Side-chain changes in a nanobody against a DUF2591 domain-containing protein

A phenylalanine in a loop of the target, a DUF2591 domain-containing protein from Pseudomonadota, is the most distinctive residue of the site examined here. Leucines lie nearby, along with a short strand and a glutamate and a tyrosine presented by helices. The binder is a nanobody of 121 residues. Every structure described is a prediction, and every statement about binding is inferred from those structures, with nothing measured.

Target sequence: MTRMIEVKVAELSGRALDWAVDAVVSGRPLEVRHHKSGNGEWAFFHEDIPYQQGPAPYSTDWAKGGPLIQKYRISVTGPGHSLGFWSAHMLGSEVMSSCQGLNALQAACRRLVYERLGDTVSVPAELVGGGV

Starting nanobody: QVQLQESGGGVVGPGGSLRLACAFSGRIDSNYVIAWFRQTPGEERDFVAAISLSDGDTSYGDFVEGRFTITRDNAKNTVNLQMNFLKPEDTADYYCAAIKFGTGDESYPYWGQGTQVTVSS

Co-folded model of the target and the binder:
Amino acid sequence: MTRMIEVKVAELSGRALDWAVDAVVSGRPLEVRHHKSGNGEWAFFHEDIPYQQGPAPYSTDWAKGGPLIQKYRISVTGPGHSLGFWSAHMLGSEVMSSCQGLNALQAACRRLVYERLGDTVSVPAELVGGGV
Amino acid sequence: QVQLQESGGGVVGPGGSLRLACAFSGRIDSNYVIAWFRQTPGEERDFVAAISLSDGDTSYGDFVEGRFTITRDNAKNTVNLQMNFLKPEDTADYYCAAIKFGTGDESYPYWGQGTQVTVSS
Repeated sequence: MTRMIEVKVAELSGRALDWAVDAVVSGRPLEVRHHKSGNGEWAFFHEDIPYQQGPAPYSTDWAKGGPLIQKYRISVTGPGHSLGFWSAHMLGSEVMSSCQGLNALQAACRRLVYERLGDTVSVPAELVGGGV
Repeated sequence: QVQLQESGGGVVGPGGSLRLACAFSGRIDSNYVIAWFRQTPGEERDFVAAISLSDGDTSYGDFVEGRFTITRDNAKNTVNLQMNFLKPEDTADYYCAAIKFGTGDESYPYWGQGTQVTVSS
């Protein structure tokens, strides 16, 4: 079992954000375990079933992340807002908060995770950029 | 506390280049975005460019049109804005900002003091 670290959803990026999105869309968070076969330090598992590549790149690949915007009715506001960043909302939600990002997919993915998992999320420490 | 210091401003002819630097210090971790804004007197601030300290993702204002490049130097805690093909319209005070995104509309920017860029014929 890998170590888990608590991260604010507004700060999630890269593989950690994609992992959290996958947990939301699949309903079953991937586990990260050290791989015994020596082809890497860790691998993704779900109920002892290995996942070869881990979570889909929702936050960086439009083919993977774009459909989530429509499916979850995520409203996205482009650059030209007060700070020139992308913002995402869910107008049908009881929570009126938005999430920001440097691009539309990042903002949308953060907002979806915020909607379903709240302000913070526990993520495998090995997925957090810049170390842990 | 977060501290930002801009440098590299000056006077240049049209088509020229300048390189701005933003040195940052204090309680800045990898969750910050470092951004450049510009402002002319009586106008609102315009977004120029941003770079995420967590993953290096960048974003540019529409008027940049490929003329500026934002980069970071983690060893020196600086973010640089290379400005090429400068036009008189680029004349402004340029401000560095450190921004940590929150939930909701709460952005908590720390601002530098600004550096003047003048593009004159």

Both chains are numbered sequentially, without an antibody numbering scheme. In the starting model, the nanobody's V33, F47, A50, I99 and F101 gather around target F85. Its CDR3 loop also meets target S98, Q100 and Y114, while nanobody N31 and K100 engage target E11. All changes are made in the nanobody, and each mutant is compared with the parent, meaning the best design up to that point.

1. F101H is expected to reduce affinity. In the parent, this CDR3 phenylalanine lies against target F85, Q100 and G101, whereas the mutant yields no reliable model of the complex. Histidine keeps a flat ring but is smaller and more polar, so it probably makes a poorer partner for the target's phenyl ring. F101 is retained.

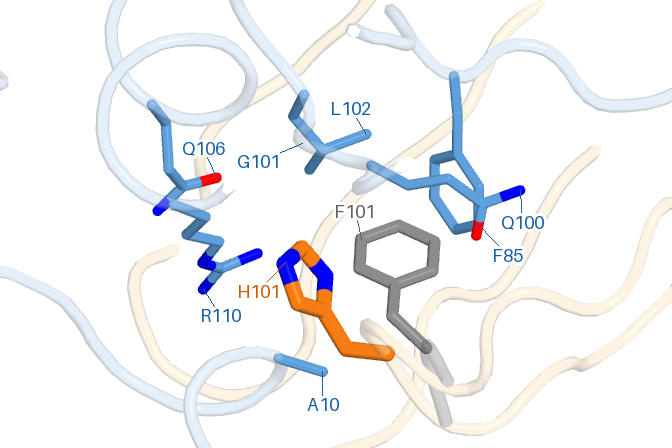
F101H near target F85, Q100, G101 and L102, with the old side chain in gray, the new one in orange and target residues in blue. Only one of the repeated predictions is pictured each time, with dashes for its possible hydrogen bonds; the text follows the consensus of the predictions, so the two can differ.

2. A50E comes out behind in the prediction. The methyl group of A50, in CDR2, rests on target F85, and with glutamate no binding arrangement is predicted with confidence. A longer, charged side chain would plausibly crowd the ring and be cut off from water. Alanine stays.

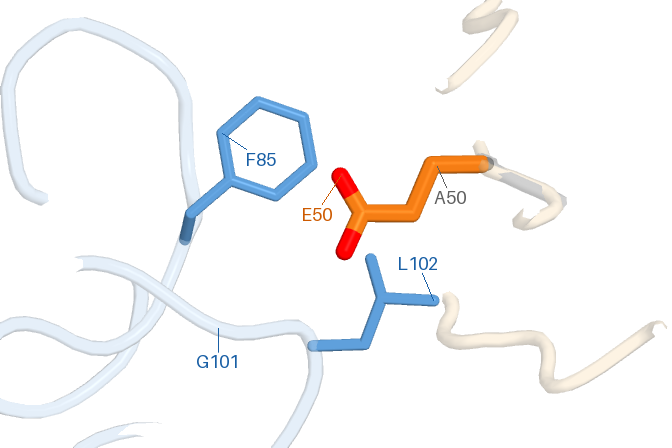
A50E, laid onto the parent's pose, with target F85, G101 and L102.

3. S52M is predicted to diminish binding. This CDR2 serine only grazes target L102, and the mutant cannot be placed confidently on the target. Methionine might seem a natural neighbor for leucine, and so faint a contact does not explain the loss, though space may be limited. The change is dropped.

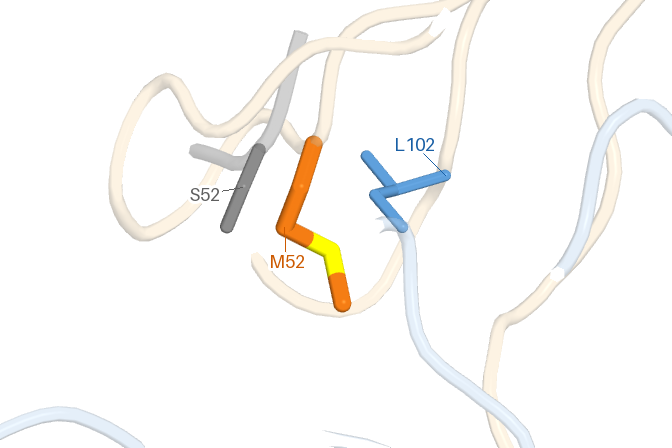
S52M beside target L102.

4. S107D gives a predicted loss. S107, in CDR3, makes marginal contact with target L83, while the aspartate version has no dependable pose. A charge beside leucine may be unfavorable, as may a further acid directly after the nanobody's D105 and E106. Serine is kept.

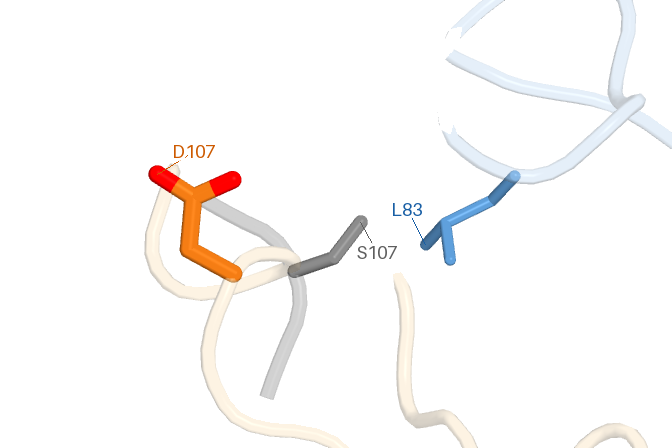
S107D, superimposed on the parent's pose, with target L83.

5. T103I is expected to enhance affinity. The CDR3 threonine touches target Y114, and isoleucine keeps that contact while also reaching target A10. Exchanging a hydroxyl for extra hydrocarbon probably suits these two helical residues. Nearby, the backbone of nanobody E106 gains a hydrogen bond to target Q100, and G104 gives up a bond to target S98, though their backbone pairing persists. This mutant becomes the parent.

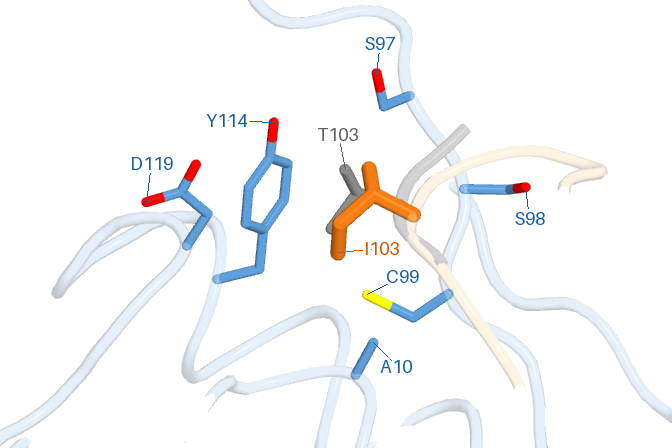
T103I among target A10, S97, S98, C99, Y114 and D119.

6. With G104A, predicted binding falls sharply. G104 in CDR3 is hydrogen-bonded, backbone to backbone, with target S98, and the alanine mutant has no trustworthy pose. Glycine allows close approach and backbone angles that other residues resist, so even a methyl group may disrupt the pairing. G104 remains.

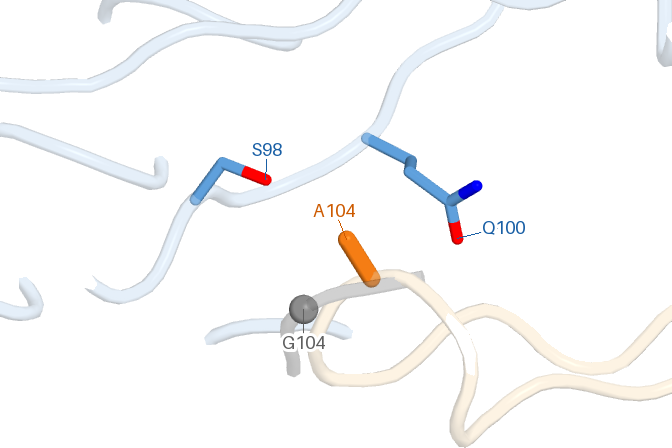
G104A next to target S98 and Q100.

7. I103N comes out far behind in the prediction. The isoleucine contacts with target A10 and Y114 give way to an uncertain complex. Asparagine is similar in size but ends in a polar amide. Together with the result for threonine, this suggests that the patch rewards nonpolar surface, and isoleucine is retained.

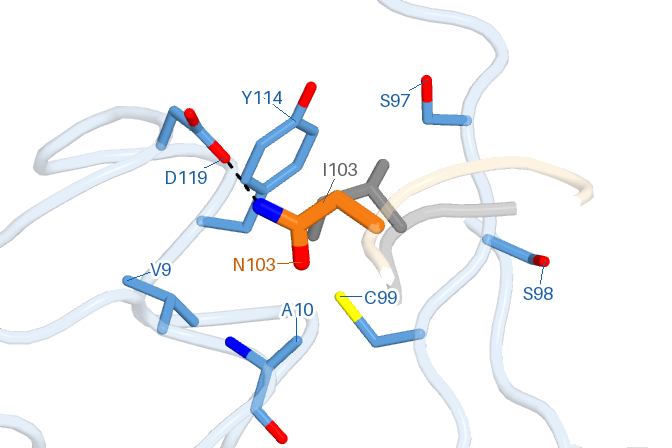
I103N with target residues including A10, S98, Y114 and D119.

8. G102W brings a large predicted loss. This CDR3 glycine just brushes target A10 and Q100, and no convincing pose emerges with tryptophan. The light contact evidently need not signal spare room: the bulky indole may collide with the target or distort the loop. The parent is unchanged.

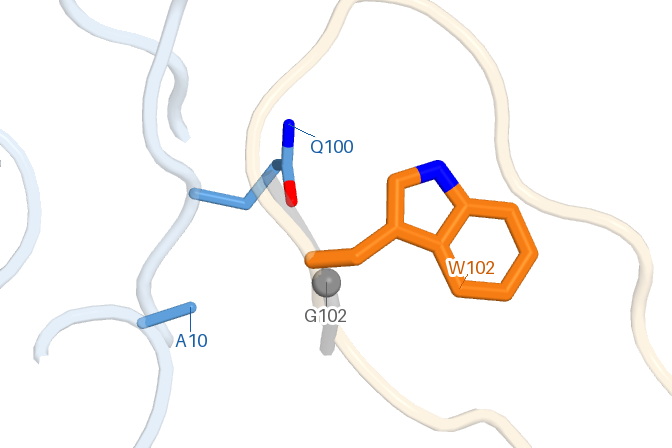
G102W near target A10 and Q100.

9. S54R leaves predicted affinity about the same. In CDR2, the parent's serine hydrogen-bonds to target S13, whereas the longer arginine bonds to the backbone of target V128. The bond from nanobody E106 to target Q100 also disappears. The position seems able to trade one polar partner for another without net benefit, and the change is not carried forward.

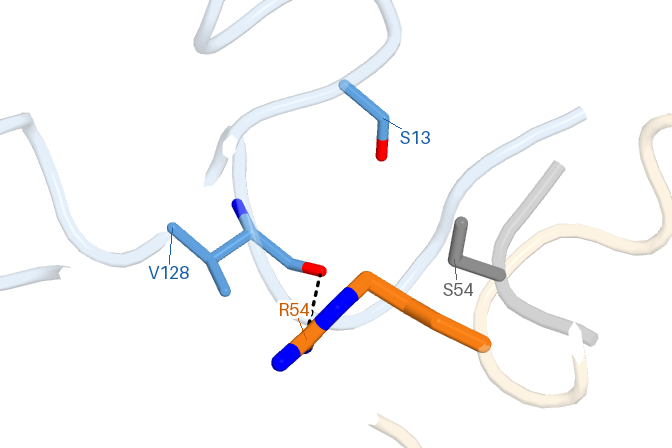
S54R with target S13 and V128.

10. F101Y is expected to reduce affinity severely. Phenylalanine contacts target F85, Q100 and G101, yet adding just a hydroxyl leaves the complex without a reliable model. As with histidine, an aromatic ring is not sufficient. The likely difficulty is a polar group in a snug, nonpolar space, and F101 stays.

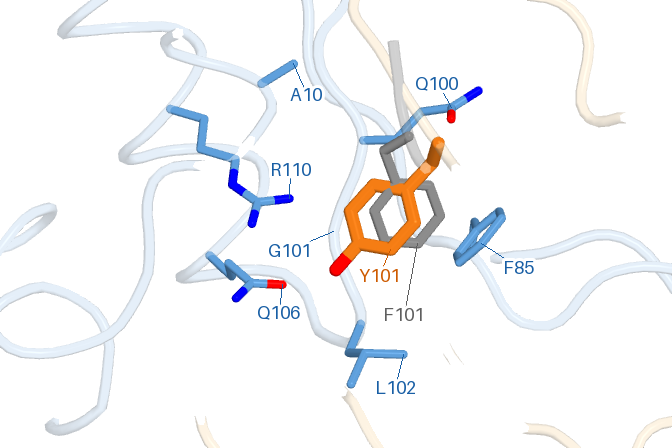
F101Y surrounded by target A10, F85, Q100, G101, L102, Q106 and R110.

11. I99M is predicted to boost binding. Both side chains lie against target F85 from the base of CDR3, but the unbranched, flexible methionine may let the interface settle differently. Nanobody F47 gains a backbone pairing with target H81, D57 meets target L102, and the G102 backbone bonds to target Q100. In exchange, nanobody V33, S54 and I103 lose their contacts with target L102, S13 and A10, respectively. The gain cannot be assigned to any one of these shifts. M99 joins I103 in the new parent.

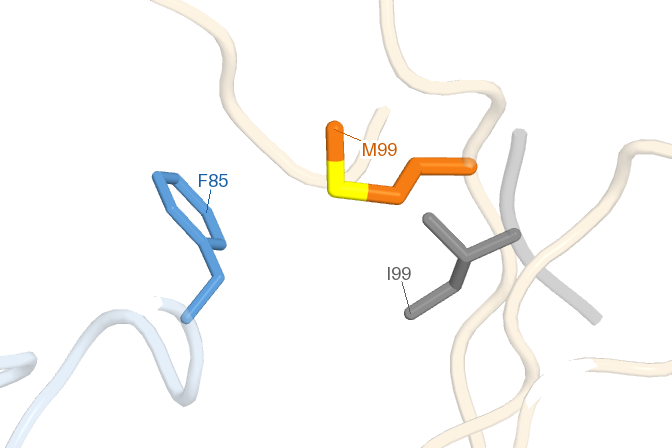
I99M against target F85.

12. D105Q makes no appreciable difference to predicted binding. The CDR3 aspartate hydrogen-bonds to target S98, while the glutamine residue bonds through its backbone to target Q100, and nanobody G104 loses its own bond to Q100. The negative charge thus appears dispensable, but with nothing gained, D105 is kept.

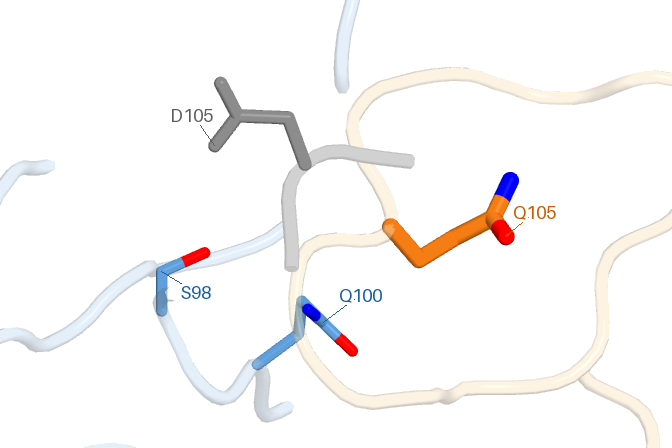
D105Q beside target S98 and Q100.

13. F101L comes out behind in the prediction. Leucine touches the same target residues as the parent's phenylalanine: F85, Q100, G101 and L102. Nanobody V33 regains target L102, and the backbones of G102 and E106 form new bonds to target Q100, but nanobody Y108 loses target F85. Nonpolar character seems enough to preserve the pose, while the broader phenyl ring probably fills the space better. The parent stands.

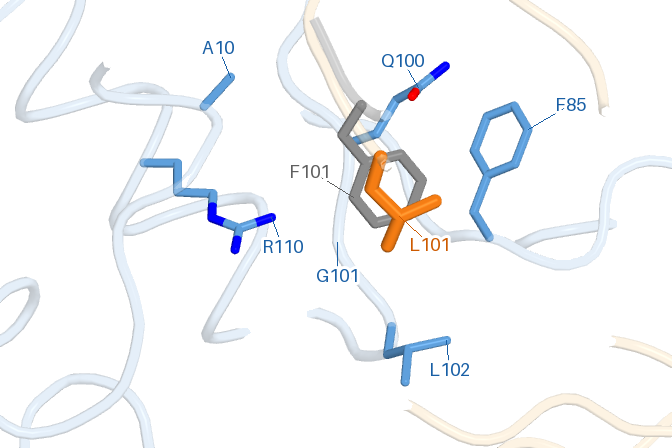
F101L with target A10, F85, Q100, G101, L102 and R110.

14. E106V yields a predicted gain. The CDR3 glutamate lies against target Q100, and valine maintains this contact while adding target F85. A compact hydrocarbon plausibly extends the nonpolar cover around that ring and removes a charge from its vicinity. The mutant becomes the parent, now carrying I99M/T103I/E106V.

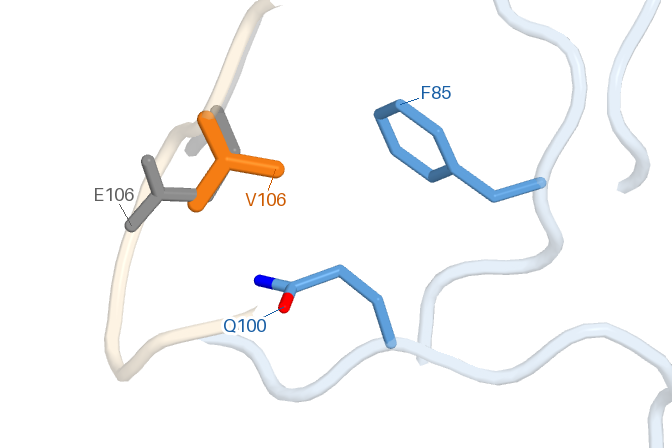
E106V with target F85 and Q100.

15. For N31R, the prediction is essentially level with the parent. N31 in CDR1 touches and hydrogen-bonds to target E11. Arginine forms a salt bridge with E11 instead, but also brings its positive charge close to target K8. Attraction and repulsion may roughly cancel, and asparagine is retained.

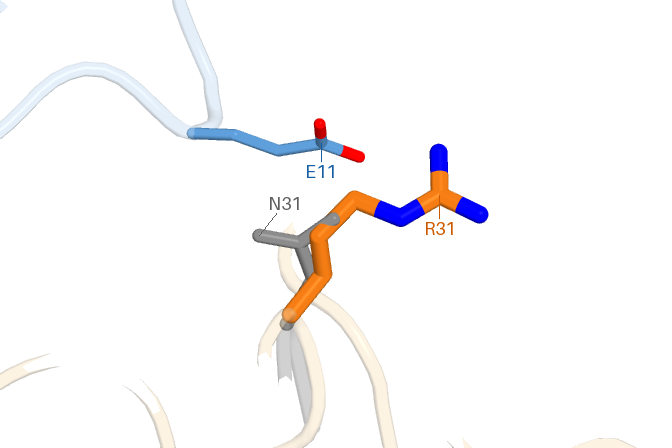
N31R next to target E11.

16. F101E is predicted to diminish binding greatly. Where phenylalanine fits against target F85, Q100, G101 and L102, glutamate produces no credible pose. It removes the ring and would place a charge in a largely nonpolar setting, consistent with the losses for histidine and tyrosine. The change is discarded.

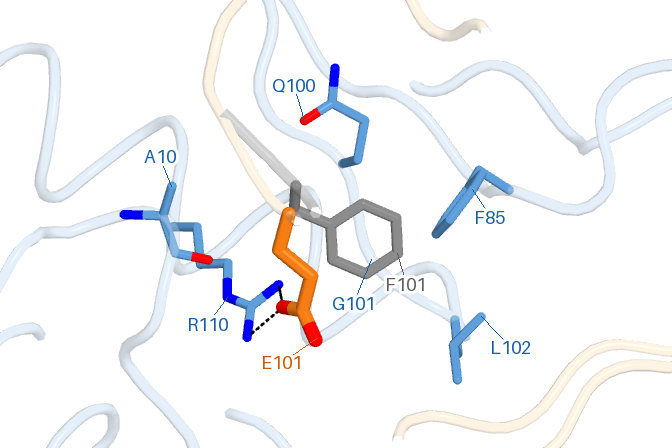
F101E amid target A10, F85, Q100, G101, L102 and R110.

17. D105E is neutral in the prediction. In this parent the aspartate makes only glancing contact with target S98, and glutamate does likewise. Taken with D105Q, the result suggests that neither length nor charge matters much among these polar side chains. Aspartate remains.

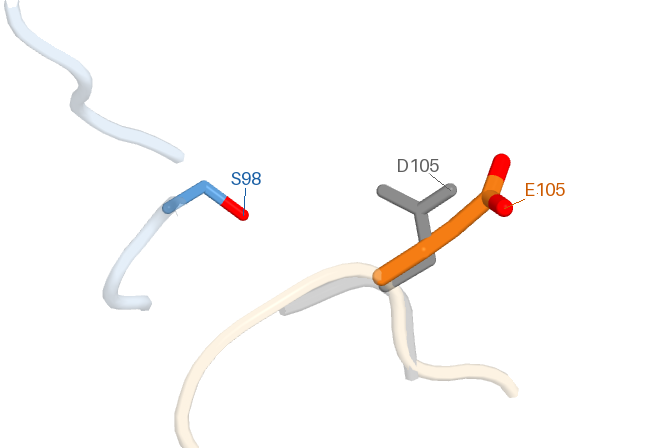
D105E near target S98.

18. K100Y is expected to reduce affinity. The CDR3 lysine forms a salt bridge with target E11, whereas tyrosine finds no lasting contact with the target. Losing the charge pair without a replacement is the likely cause, and K100 is kept.

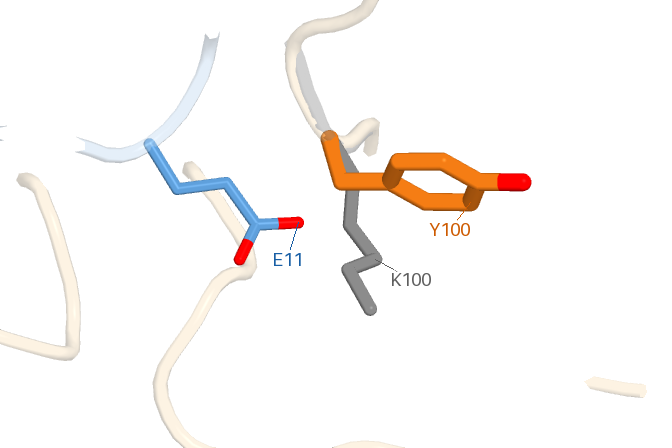
K100Y beside target E11.

The best design overall is I99M/T103I/E106V, which comes out far ahead of the starting nanobody in the prediction. Confidence in its modelled interface is moderate.

Final nanobody: QVQLQESGGGVVGPGGSLRLACAFSGRIDSNYVIAWFRQTPGEERDFVAAISLSDGDTSYGDFVEGRFTITRDNAKNTVNLQMNFLKPEDTADYYCAAMKFGIGDVSYPYWGQGTQVTVSS

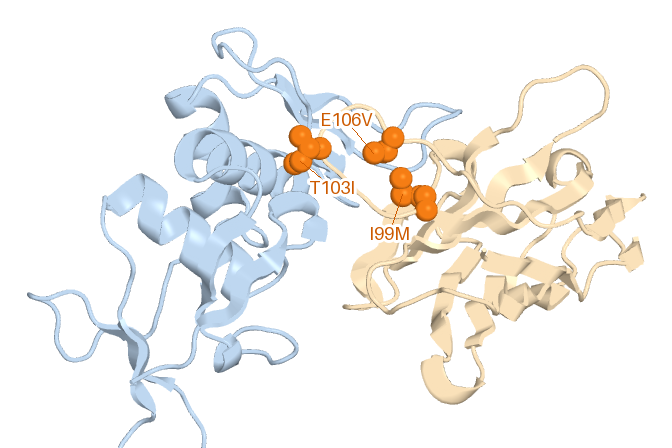
The whole final complex, with the target in pale blue, the nanobody in pale orange and side chains that differ from the start as orange spheres.

Against this target, the predictions favor a close, nonpolar enclosure of F85, supplied mainly by CDR3. Phenylalanine is the best residue tried at nanobody position 101, supported by methionine at 99, valine at 106 and Y108. Isoleucine is preferred at 103, against target Y114. Glycine is favored at 102 and 104, where the nanobody backbone bonds to target Q100 and S98, and lysine at 100 supplies the positive partner for target E11. Outside CDR3, the model has nanobody F37 and F47 meeting the target loop from H81 to G84, and D57 and S59 covering target L102, although these positions were not varied.

Nanobody positions 31, 54 and 105 accept the polar alternatives tried, with no predicted benefit. The predictions argue against polar or charged groups at 101, asparagine at 103, acids at 50 and 107, methionine at 52 and loss of the lysine at 100. They also strongly disfavor the side chains tried in place of either glycine, 102 or 104, where CDR3 runs along the target.